Mutations in a nanobody directed at a Corynebacterium DUF3263 domain-containing protein

Target sequence: MDDDQAEADAADGGIVFDDAALLAFEKAHPRPSGKKDDLIRERGLTPVSYYQRLNKLIDTAWAREKYPVMLAQLERLRKI

Starting nanobody sequence: QVQLQESGGGLVQAGGSLRLSCAASGGTSSIDLMAWFRQAPGKAREFAAGIMSSFGVTDYEDSVKGRFTISRDNAKNTMYLQMNSLKPEDTAVYYCAAVDKDKIAEELIASNFDYWGKGTQVTVSS

Computed backbone of the complex, before any changes:
Amino acid sequence: MDDDQAEADAADGGIVFDDAALLAFEKAHPRPSGKKDDLIRERGLTPVSYYQRLNKLIDTAWAREKYPVMLAQLERLRKI
Amino acid sequence: QVQLQESGGGLVQAGGSLRLSCAASGGTSSIDLMAWFRQAPGKAREFAAGIMSSFGVTDYEDSVKGRFTISRDNAKNTMYLQMNSLKPEDTAVYYCAAVDKDKIAEELIASNFDYWGKGTQVTVSS
Repeated sequence: MDDDQAEADAADGGIVFDDAALLAFEKAHPRPSGKKDDLIRERGLTPVSYYQRLNKLIDTAWAREKYPVMLAQLERLRKI
Repeated sequence: QVQLQESGGGLVQAGGSLRLSCAASGGTSSIDLMAWFRQAPGKAREFAAGIMSSFGVTDYEDSVKGRFTISRDNAKNTMYLQMNSLKPEDTAVYYCAAVDKDKIAEELIASNFDYWGKGTQVTVSS
């Protein structure tokens, strides 16, 4: 299990869903779905608050350094 | 400053449909998350449905899932709520609301929303 999956798994374990765990979760679940929404709610967020946080993280240098391909794709999908 | 104006409310028989609109104006670049709240007589104002212009993400309160559909026309800065299979329990004043773009609505509750319309009455007769 790589570092990205471990961070996503830690979020599943009831630990605080911090920004690093959120990005790892997005890498593990890249496509919108009802199942993704359910998993988000199980971790204490609403789908809306999750994507609000994701939207802010896309603009940070550290997230772009850690997940350059994923963030580039998210930037293209984000409506401007 | 952001202004929100609801329309489309009215009286409808149970099982019927209504479509609500919320036009946003004035500083609309400062909003991303918009929502419909509703307030039944004697009750608190409660979240019904929300939508982000970013990513097109939607969320619904459980009692309206499958019956209500929220959508947004970003070019017109207008949010819609298609309400189908209406029940008398859906009778409420429906409010358009929005969150400042720099704020996270950690929970979808009225106190986390910054901008509000004046509301439109929806009455569902049995």

The site was a mostly helical surface of the target. In the starting design, the binder's CDR1 and CDR2 loops met target residues P47, V48, Y51, Q52, N55, I58, L77 and R78, with a salt bridge to R41, while CDR3 met T46, V48, Q52, R53 and K56. Residues are numbered sequentially along each chain, not by an antibody scheme.

All structures and binding effects were computed by a prediction model, not measured. Each design was made from, and compared with, the best one so far, called the reference. Mutated positions always belong to the binder.

Design 1 changed S to T at position 54 and F to I at position 55, both in CDR2. S54 had grazed the target's N55, R78 and K79, while F55 had rested against Y51, N55, I58, L77 and R78. With these mutations, affinity was predicted to fall. The model could not place the binder reliably. Both new side chains branch near the backbone and may have fitted the loop poorly.

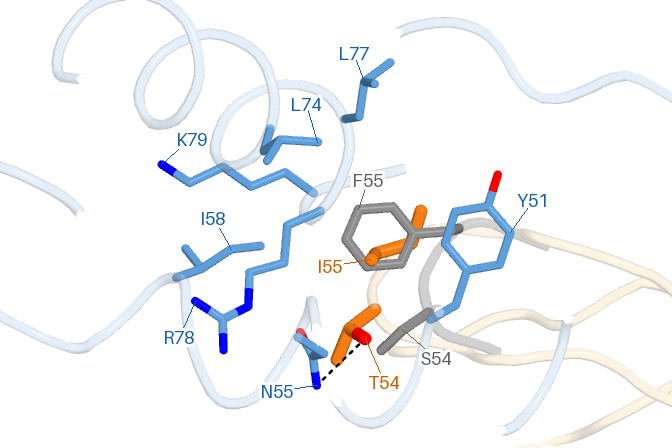
S to T at 54 and F to I at 55 near target Y51, N55, I58 and R78, with old side chains gray, new ones orange and target residues blue. Throughout, dashed lines are the polar contacts of just the one model drawn; the discussion ignores those that don't recur across predictions.

Design 2 changed L to D at position 33 in CDR1 and F to R at position 55. L33 had touched the target's V48, and F55 the patch around Y51 and I58. Per the model, the pair probably impaired recognition. No dependable binding position emerged, plausibly because charges had replaced two side chains that covered nonpolar surface.

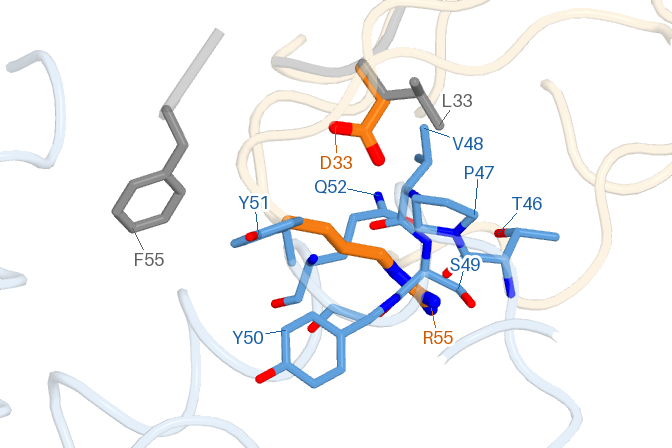
L to D at 33 and F to R at 55, laid onto the earlier design's pose, with target V48, Y51 and Q52.

Design 3 changed V to W at position 57 in CDR2 and K to W at position 101 in CDR3. V57 had lain against the target's P47, V48 and Y51, while K101 had no consistent partner. Compared with the reference, the pair produced tighter predicted binding and became the new reference. W57 kept the valine's partners, and W101 met the target's N55 and K56, with a backbone hydrogen bond to K56. The binder shifted, gaining a hydrogen bond from its D32 to target N55 and losing the salt bridge from its D59 to R41. The large rings probably buried more surface, although neither mutation was tested alone.

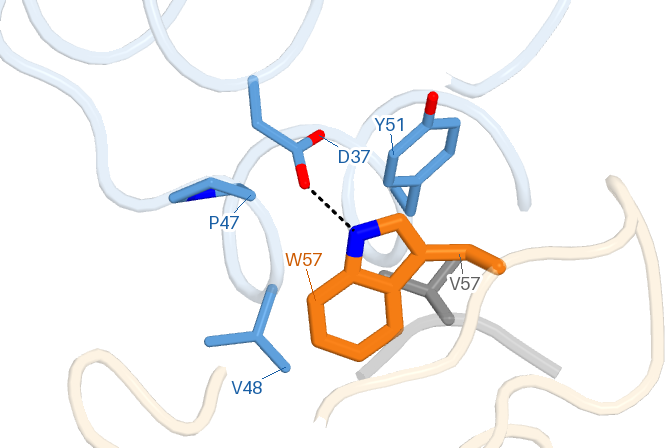
V to W at 57 with target D37, P47, V48 and Y51.

Design 4 changed F to I at position 55 and A to Q at position 105 in CDR3. F55 now touched the target's Y51, L54, N55, I58 and L74, and the backbone of A105 hydrogen-bonded to Q52. Introducing both mutations sharply lowered predicted affinity, and the binder's placement became uncertain. Isoleucine at 55 was shared with design 1, making it a suspect without isolating it.

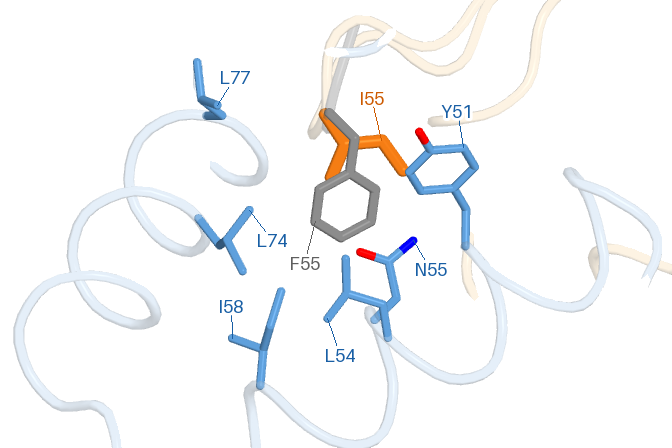
F to I at 55 with target Y51, L54, N55 and I58.

Design 5 changed only F to M at position 55, where the ring had touched the same target patch. With this mutation, affinity was predicted to rise greatly, and M55 was carried forward. It contacted the target's Y51, L54 and N55 but no longer I58 or L74, so added contact did not explain the gain. A flexible, unbranched nonpolar chain may have fitted more easily than a rigid ring or a branched isoleucine.

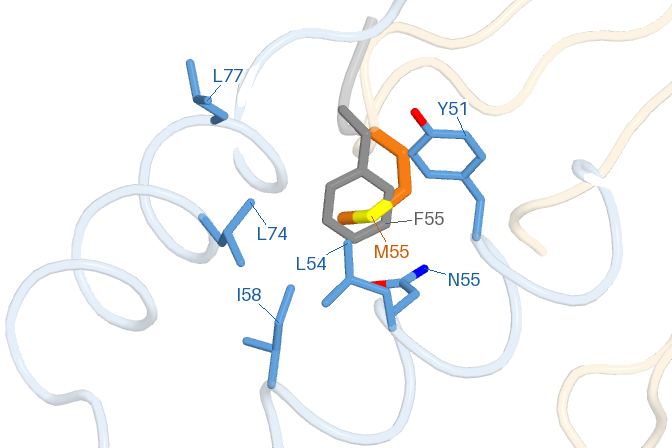
F to M at 55 with target Y51, L54, N55 and I58.

Design 6 changed L to M at position 33 and E to T at position 107 in CDR3. L33 had rested on the target's V48, and E107 had brushed T46 and V48. Per the model, the pair probably weakened recognition. Both new residues kept those contacts, leaving the decline unexplained.

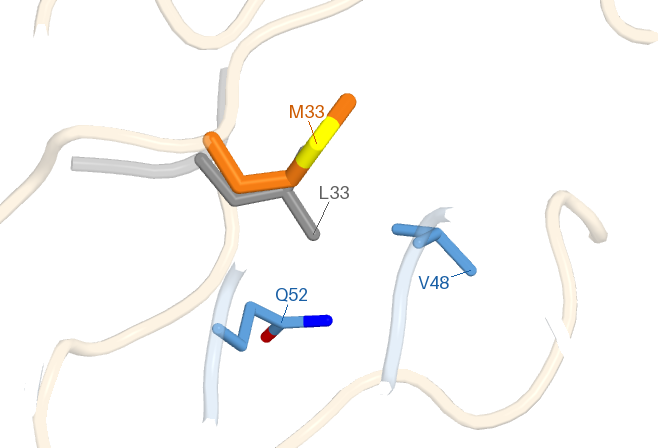
L to M at 33 with target V48 and Q52.

Design 7 changed L to P at position 33 and L to K at position 108 in CDR3. Both leucines had leaned on the target's V48. Compared with the reference, the pair produced much looser predicted binding. The model found no reliable arrangement. Proline may have distorted CDR1, and lysine would have brought a charge to a nonpolar contact.

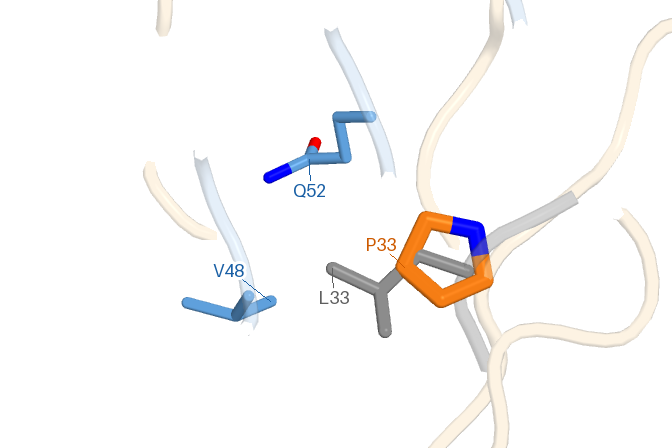
L to P at 33, laid onto the earlier design's pose, with target V48 and Q52.

Design 8 changed D to W at position 102 in CDR3, where the aspartate had only grazed the target's K56. Introducing it greatly lowered predicted affinity. W102 reached K56 no better, while neighboring W101 lost its contact with target N55 and its backbone bond to K56. Binder S54 also lost a hydrogen bond to N55. The bulky ring probably disturbed the loop without adding a useful contact.

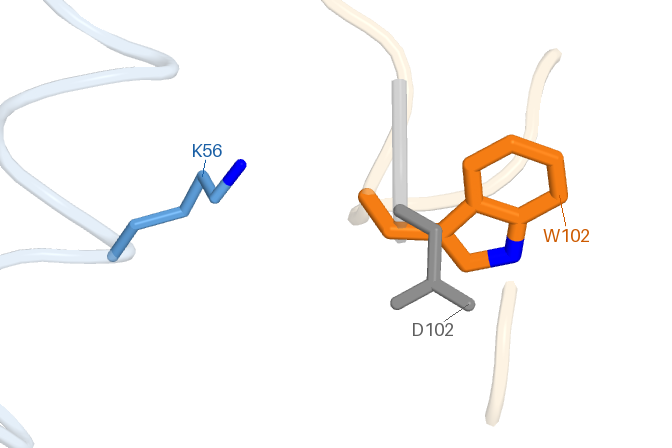
D to W at 102 with target K56.

Design 9 changed D to N at position 32 in CDR1 and E to S at position 106 in CDR3. D32 had hydrogen-bonded to the target's N55, and the backbone of E106 to T46. With these mutations, affinity was predicted to fall. S106 kept the backbone bond, but N32 barely reached N55. Binder S54 lost its bond to N55, and W101 its packing against K56. The charged aspartate may have been the better hydrogen-bond acceptor, though its role was not isolated.

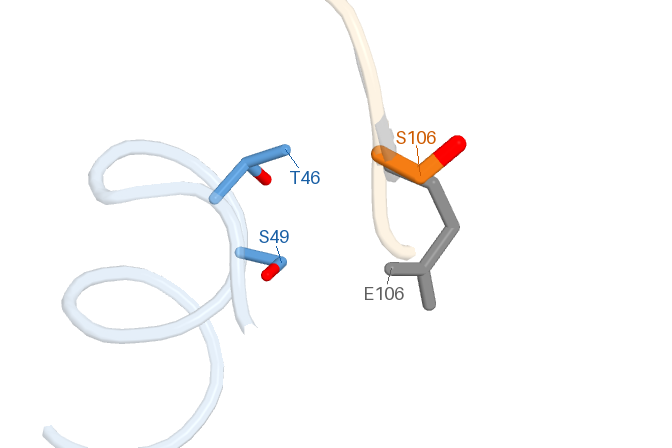
E to S at 106 with target T46 and S49.

Design 10 changed D to S at position 102 and A to M at position 105. D102 had skimmed the target's K56, and A105 had bonded to Q52 through its backbone. Per the model, the pair probably enhanced recognition, and both were carried forward. S102 formed a backbone hydrogen bond to K56, while M105 kept the Q52 bond and covered V48. Binder M55 gained contact with R78, although L33 drew away from V48, and S54 and W101 lost interactions with target N55. The added bond, the nonpolar cover or both could have accounted for the gain.

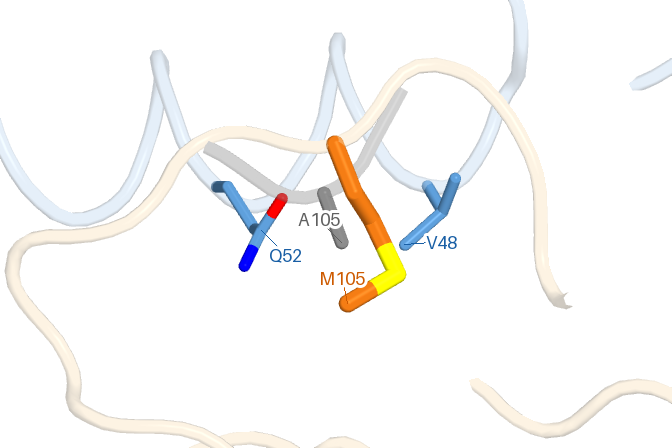
A to M at 105 with target V48 and Q52.

Design 11 changed W to Y at position 57. In this reference, W57 lay against the target's P47, V48 and Y51 and hydrogen-bonded to D37. Compared with the reference, tyrosine produced much looser predicted binding. It kept the packing partners but not the D37 bond, and binder S102 lost its bond to K56. Tryptophan's broad ring and NH donor apparently suited this spot in a way that tyrosine could not reproduce.

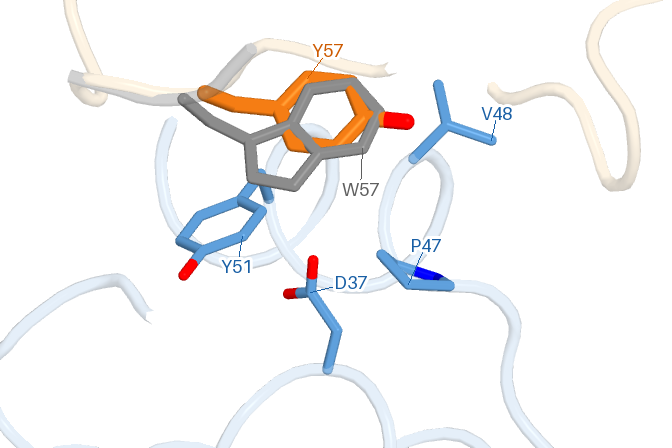
W to Y at 57 with target D37, P47, V48 and Y51.

Design 12 changed S to N at position 54 and E to D at position 106. S54 had touched the target's R78, and the backbone of E106 had bonded to T46. Introducing the pair lowered predicted affinity. Both interactions survived, and N54 added a hydrogen bond to target N55. However, binder M55 lost I58 and R78, and I104 lost Q52, so the new bond may have cost more in packing than it returned.

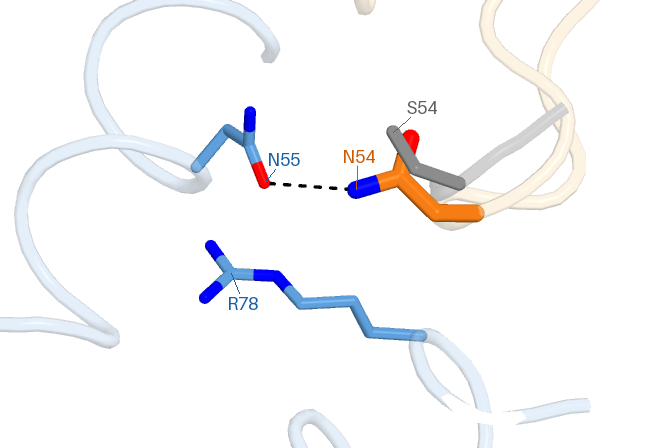
S to N at 54 with target N55 and R78.

Design 13 changed G to S at position 56 in CDR2, where glycine had lightly touched the target's P32. With this mutation, affinity was predicted to fall. The contacts were unchanged and offered no explanation. The loop may have needed a backbone shape that glycine adopts most easily.

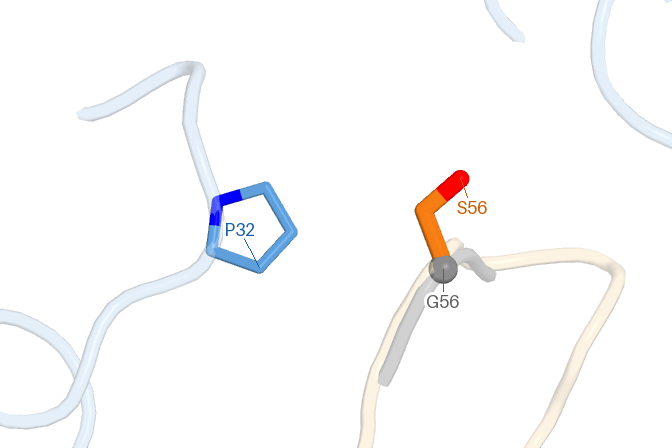
G to S at 56 with target P32.

Design 14 changed D to Y at position 32 and S to P at position 54. D32 had bonded to the target's N55, and S54 had rested against R78. Per the model, the pair probably impaired recognition severely. Y32 lay against N55 and R78 and hydrogen-bonded to R78, while P54 touched L77 and R78. Binder M55 moved toward L74 and lost the target's N55, I58 and R78. The new contacts apparently failed to offset this displacement and the loss of the aspartate's bond.

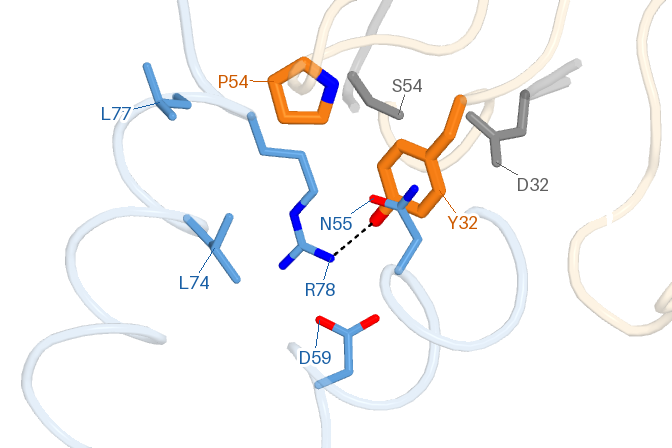
D to Y at 32 and S to P at 54 with target N55, L77 and R78.

Design 15 changed S to P at position 54 and G to V at position 56, which had touched the target's R78 and, faintly, P32. Compared with the reference, the pair produced much looser predicted binding. P54 retained R78, but V56 found no lasting partner. Binder M55 traded R78 for L74, and the hydrogen bonds from D32 to target N55 and from W57 to D37 disappeared. Both mutations restrict the backbone and probably reshaped CDR2.

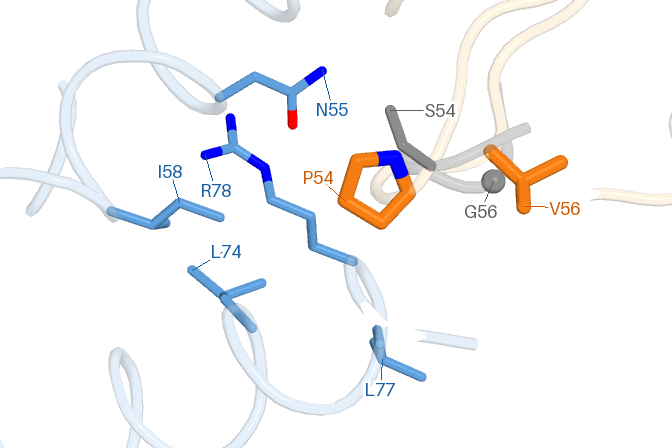
S to P at 54 and G to V at 56 with target N55, L74 and R78.

Design 16 changed L to S at position 33 and S to F at position 102. L33 had only skirted the target's V48 and Q52, while the backbone of S102 had bonded to K56. Introducing the pair greatly lowered predicted affinity and left the binding position unresolved. The result resembled that for tryptophan at 102, suggesting that bulk fitted poorly there, although S33 may have contributed.

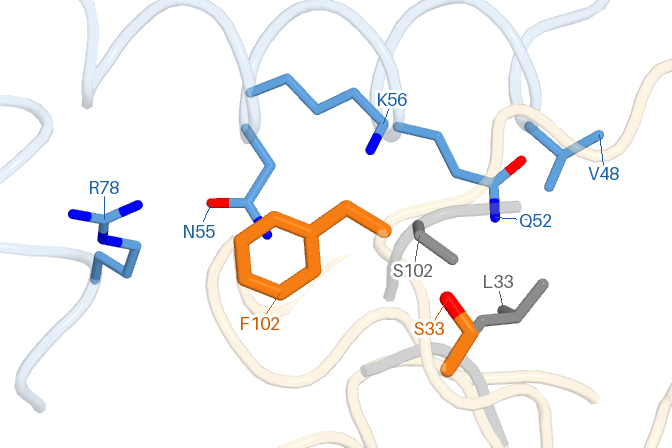
L to S at 33 and S to F at 102, laid onto the earlier design's pose, with target V48, Q52 and K56.

Design 17 changed M to N at position 55, where methionine had contacted the target's Y51, L54, N55, I58 and R78. With this mutation, affinity was predicted to fall steeply. The asparagine held no persistent contact, and the binder shifted, losing the bond from S102 to K56 and the contact from I104 to R53. A short polar side chain was probably unable to occupy this largely nonpolar patch.

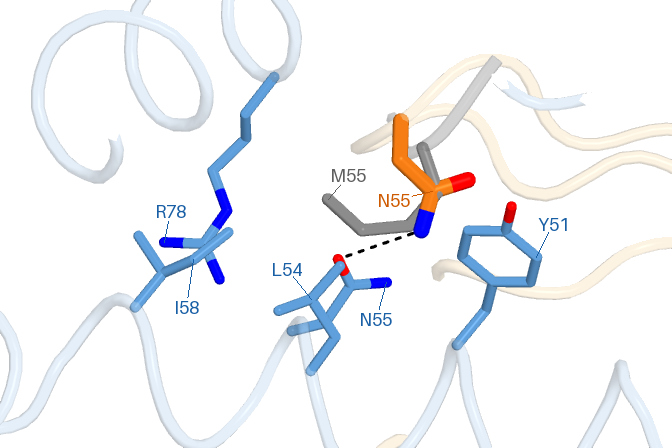
M to N at 55 with target Y51, L54, N55, I58 and R78.

Design 18 changed W to H at position 57 and S to G at position 102. W57 had covered the target's P47, V48 and Y51 and bonded to D37, and S102 had bonded to K56. Per the model, the pair probably impaired recognition severely. The binder could not be positioned with confidence. Histidine offers less nonpolar surface than tryptophan, and glycine may have loosened CDR3, but their effects were not separated.

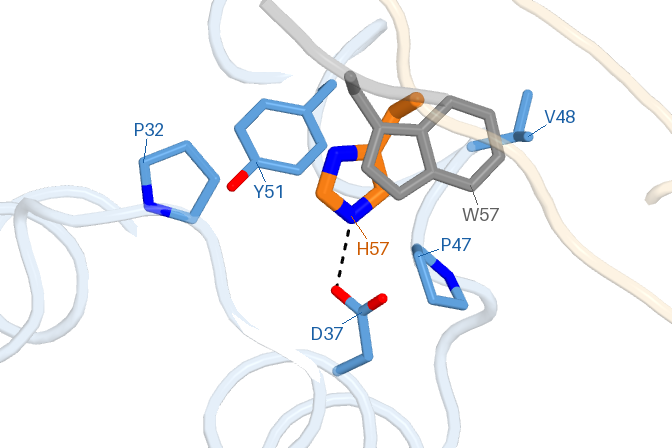
W to H at 57 and S to G at 102 with target D37, P47, V48 and Y51.

The best overall was design 10, which carried M55, W57, W101, S102 and M105. Its interface was modelled with confidence, and its predicted binding was far better than that of the starting design.

Final sequence: QVQLQESGGGLVQAGGSLRLSCAASGGTSSIDLMAWFRQAPGKAREFAAGIMSSMGWTDYEDSVKGRFTISRDNAKNTMYLQMNSLKPEDTAVYYCAAVDWSKIMEELIASNFDYWGKGTQVTVSS

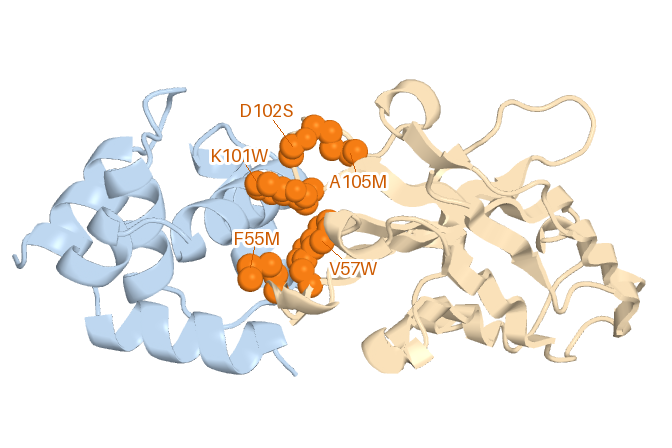
The final complex, with the target pale blue, the binder pale orange and side chains that differ from the start as orange spheres.

The predictions favored a binder with two well-fitted nonpolar side chains in CDR2. One was a flexible methionine at 55, against the target's Y51, L54, N55, I58 and R78. The other was tryptophan at 57, covering P47, V48 and Y51 and bonding to D37. In CDR3, the favored design placed W101 against K56, I104 against S49, Q52, R53 and K56, and M105 and L108 against V48. Backbone hydrogen bonds ran from its S102 to K56, from K103 and M105 to Q52, and from E106 to T46. Around these, the predictions favored keeping the binder's D32 as a partner for target N55, along with L33, S54 and G56.

They disfavored asparagine at 55, tyrosine at 57, tryptophan at 102 and serine at 56. On the weaker evidence of paired mutations, they also argued against branched or charged residues at 55, proline at 54, and charges beside the target's V48. New contacts did not improve predicted binding in designs where methionine 55 was drawn away from its patch.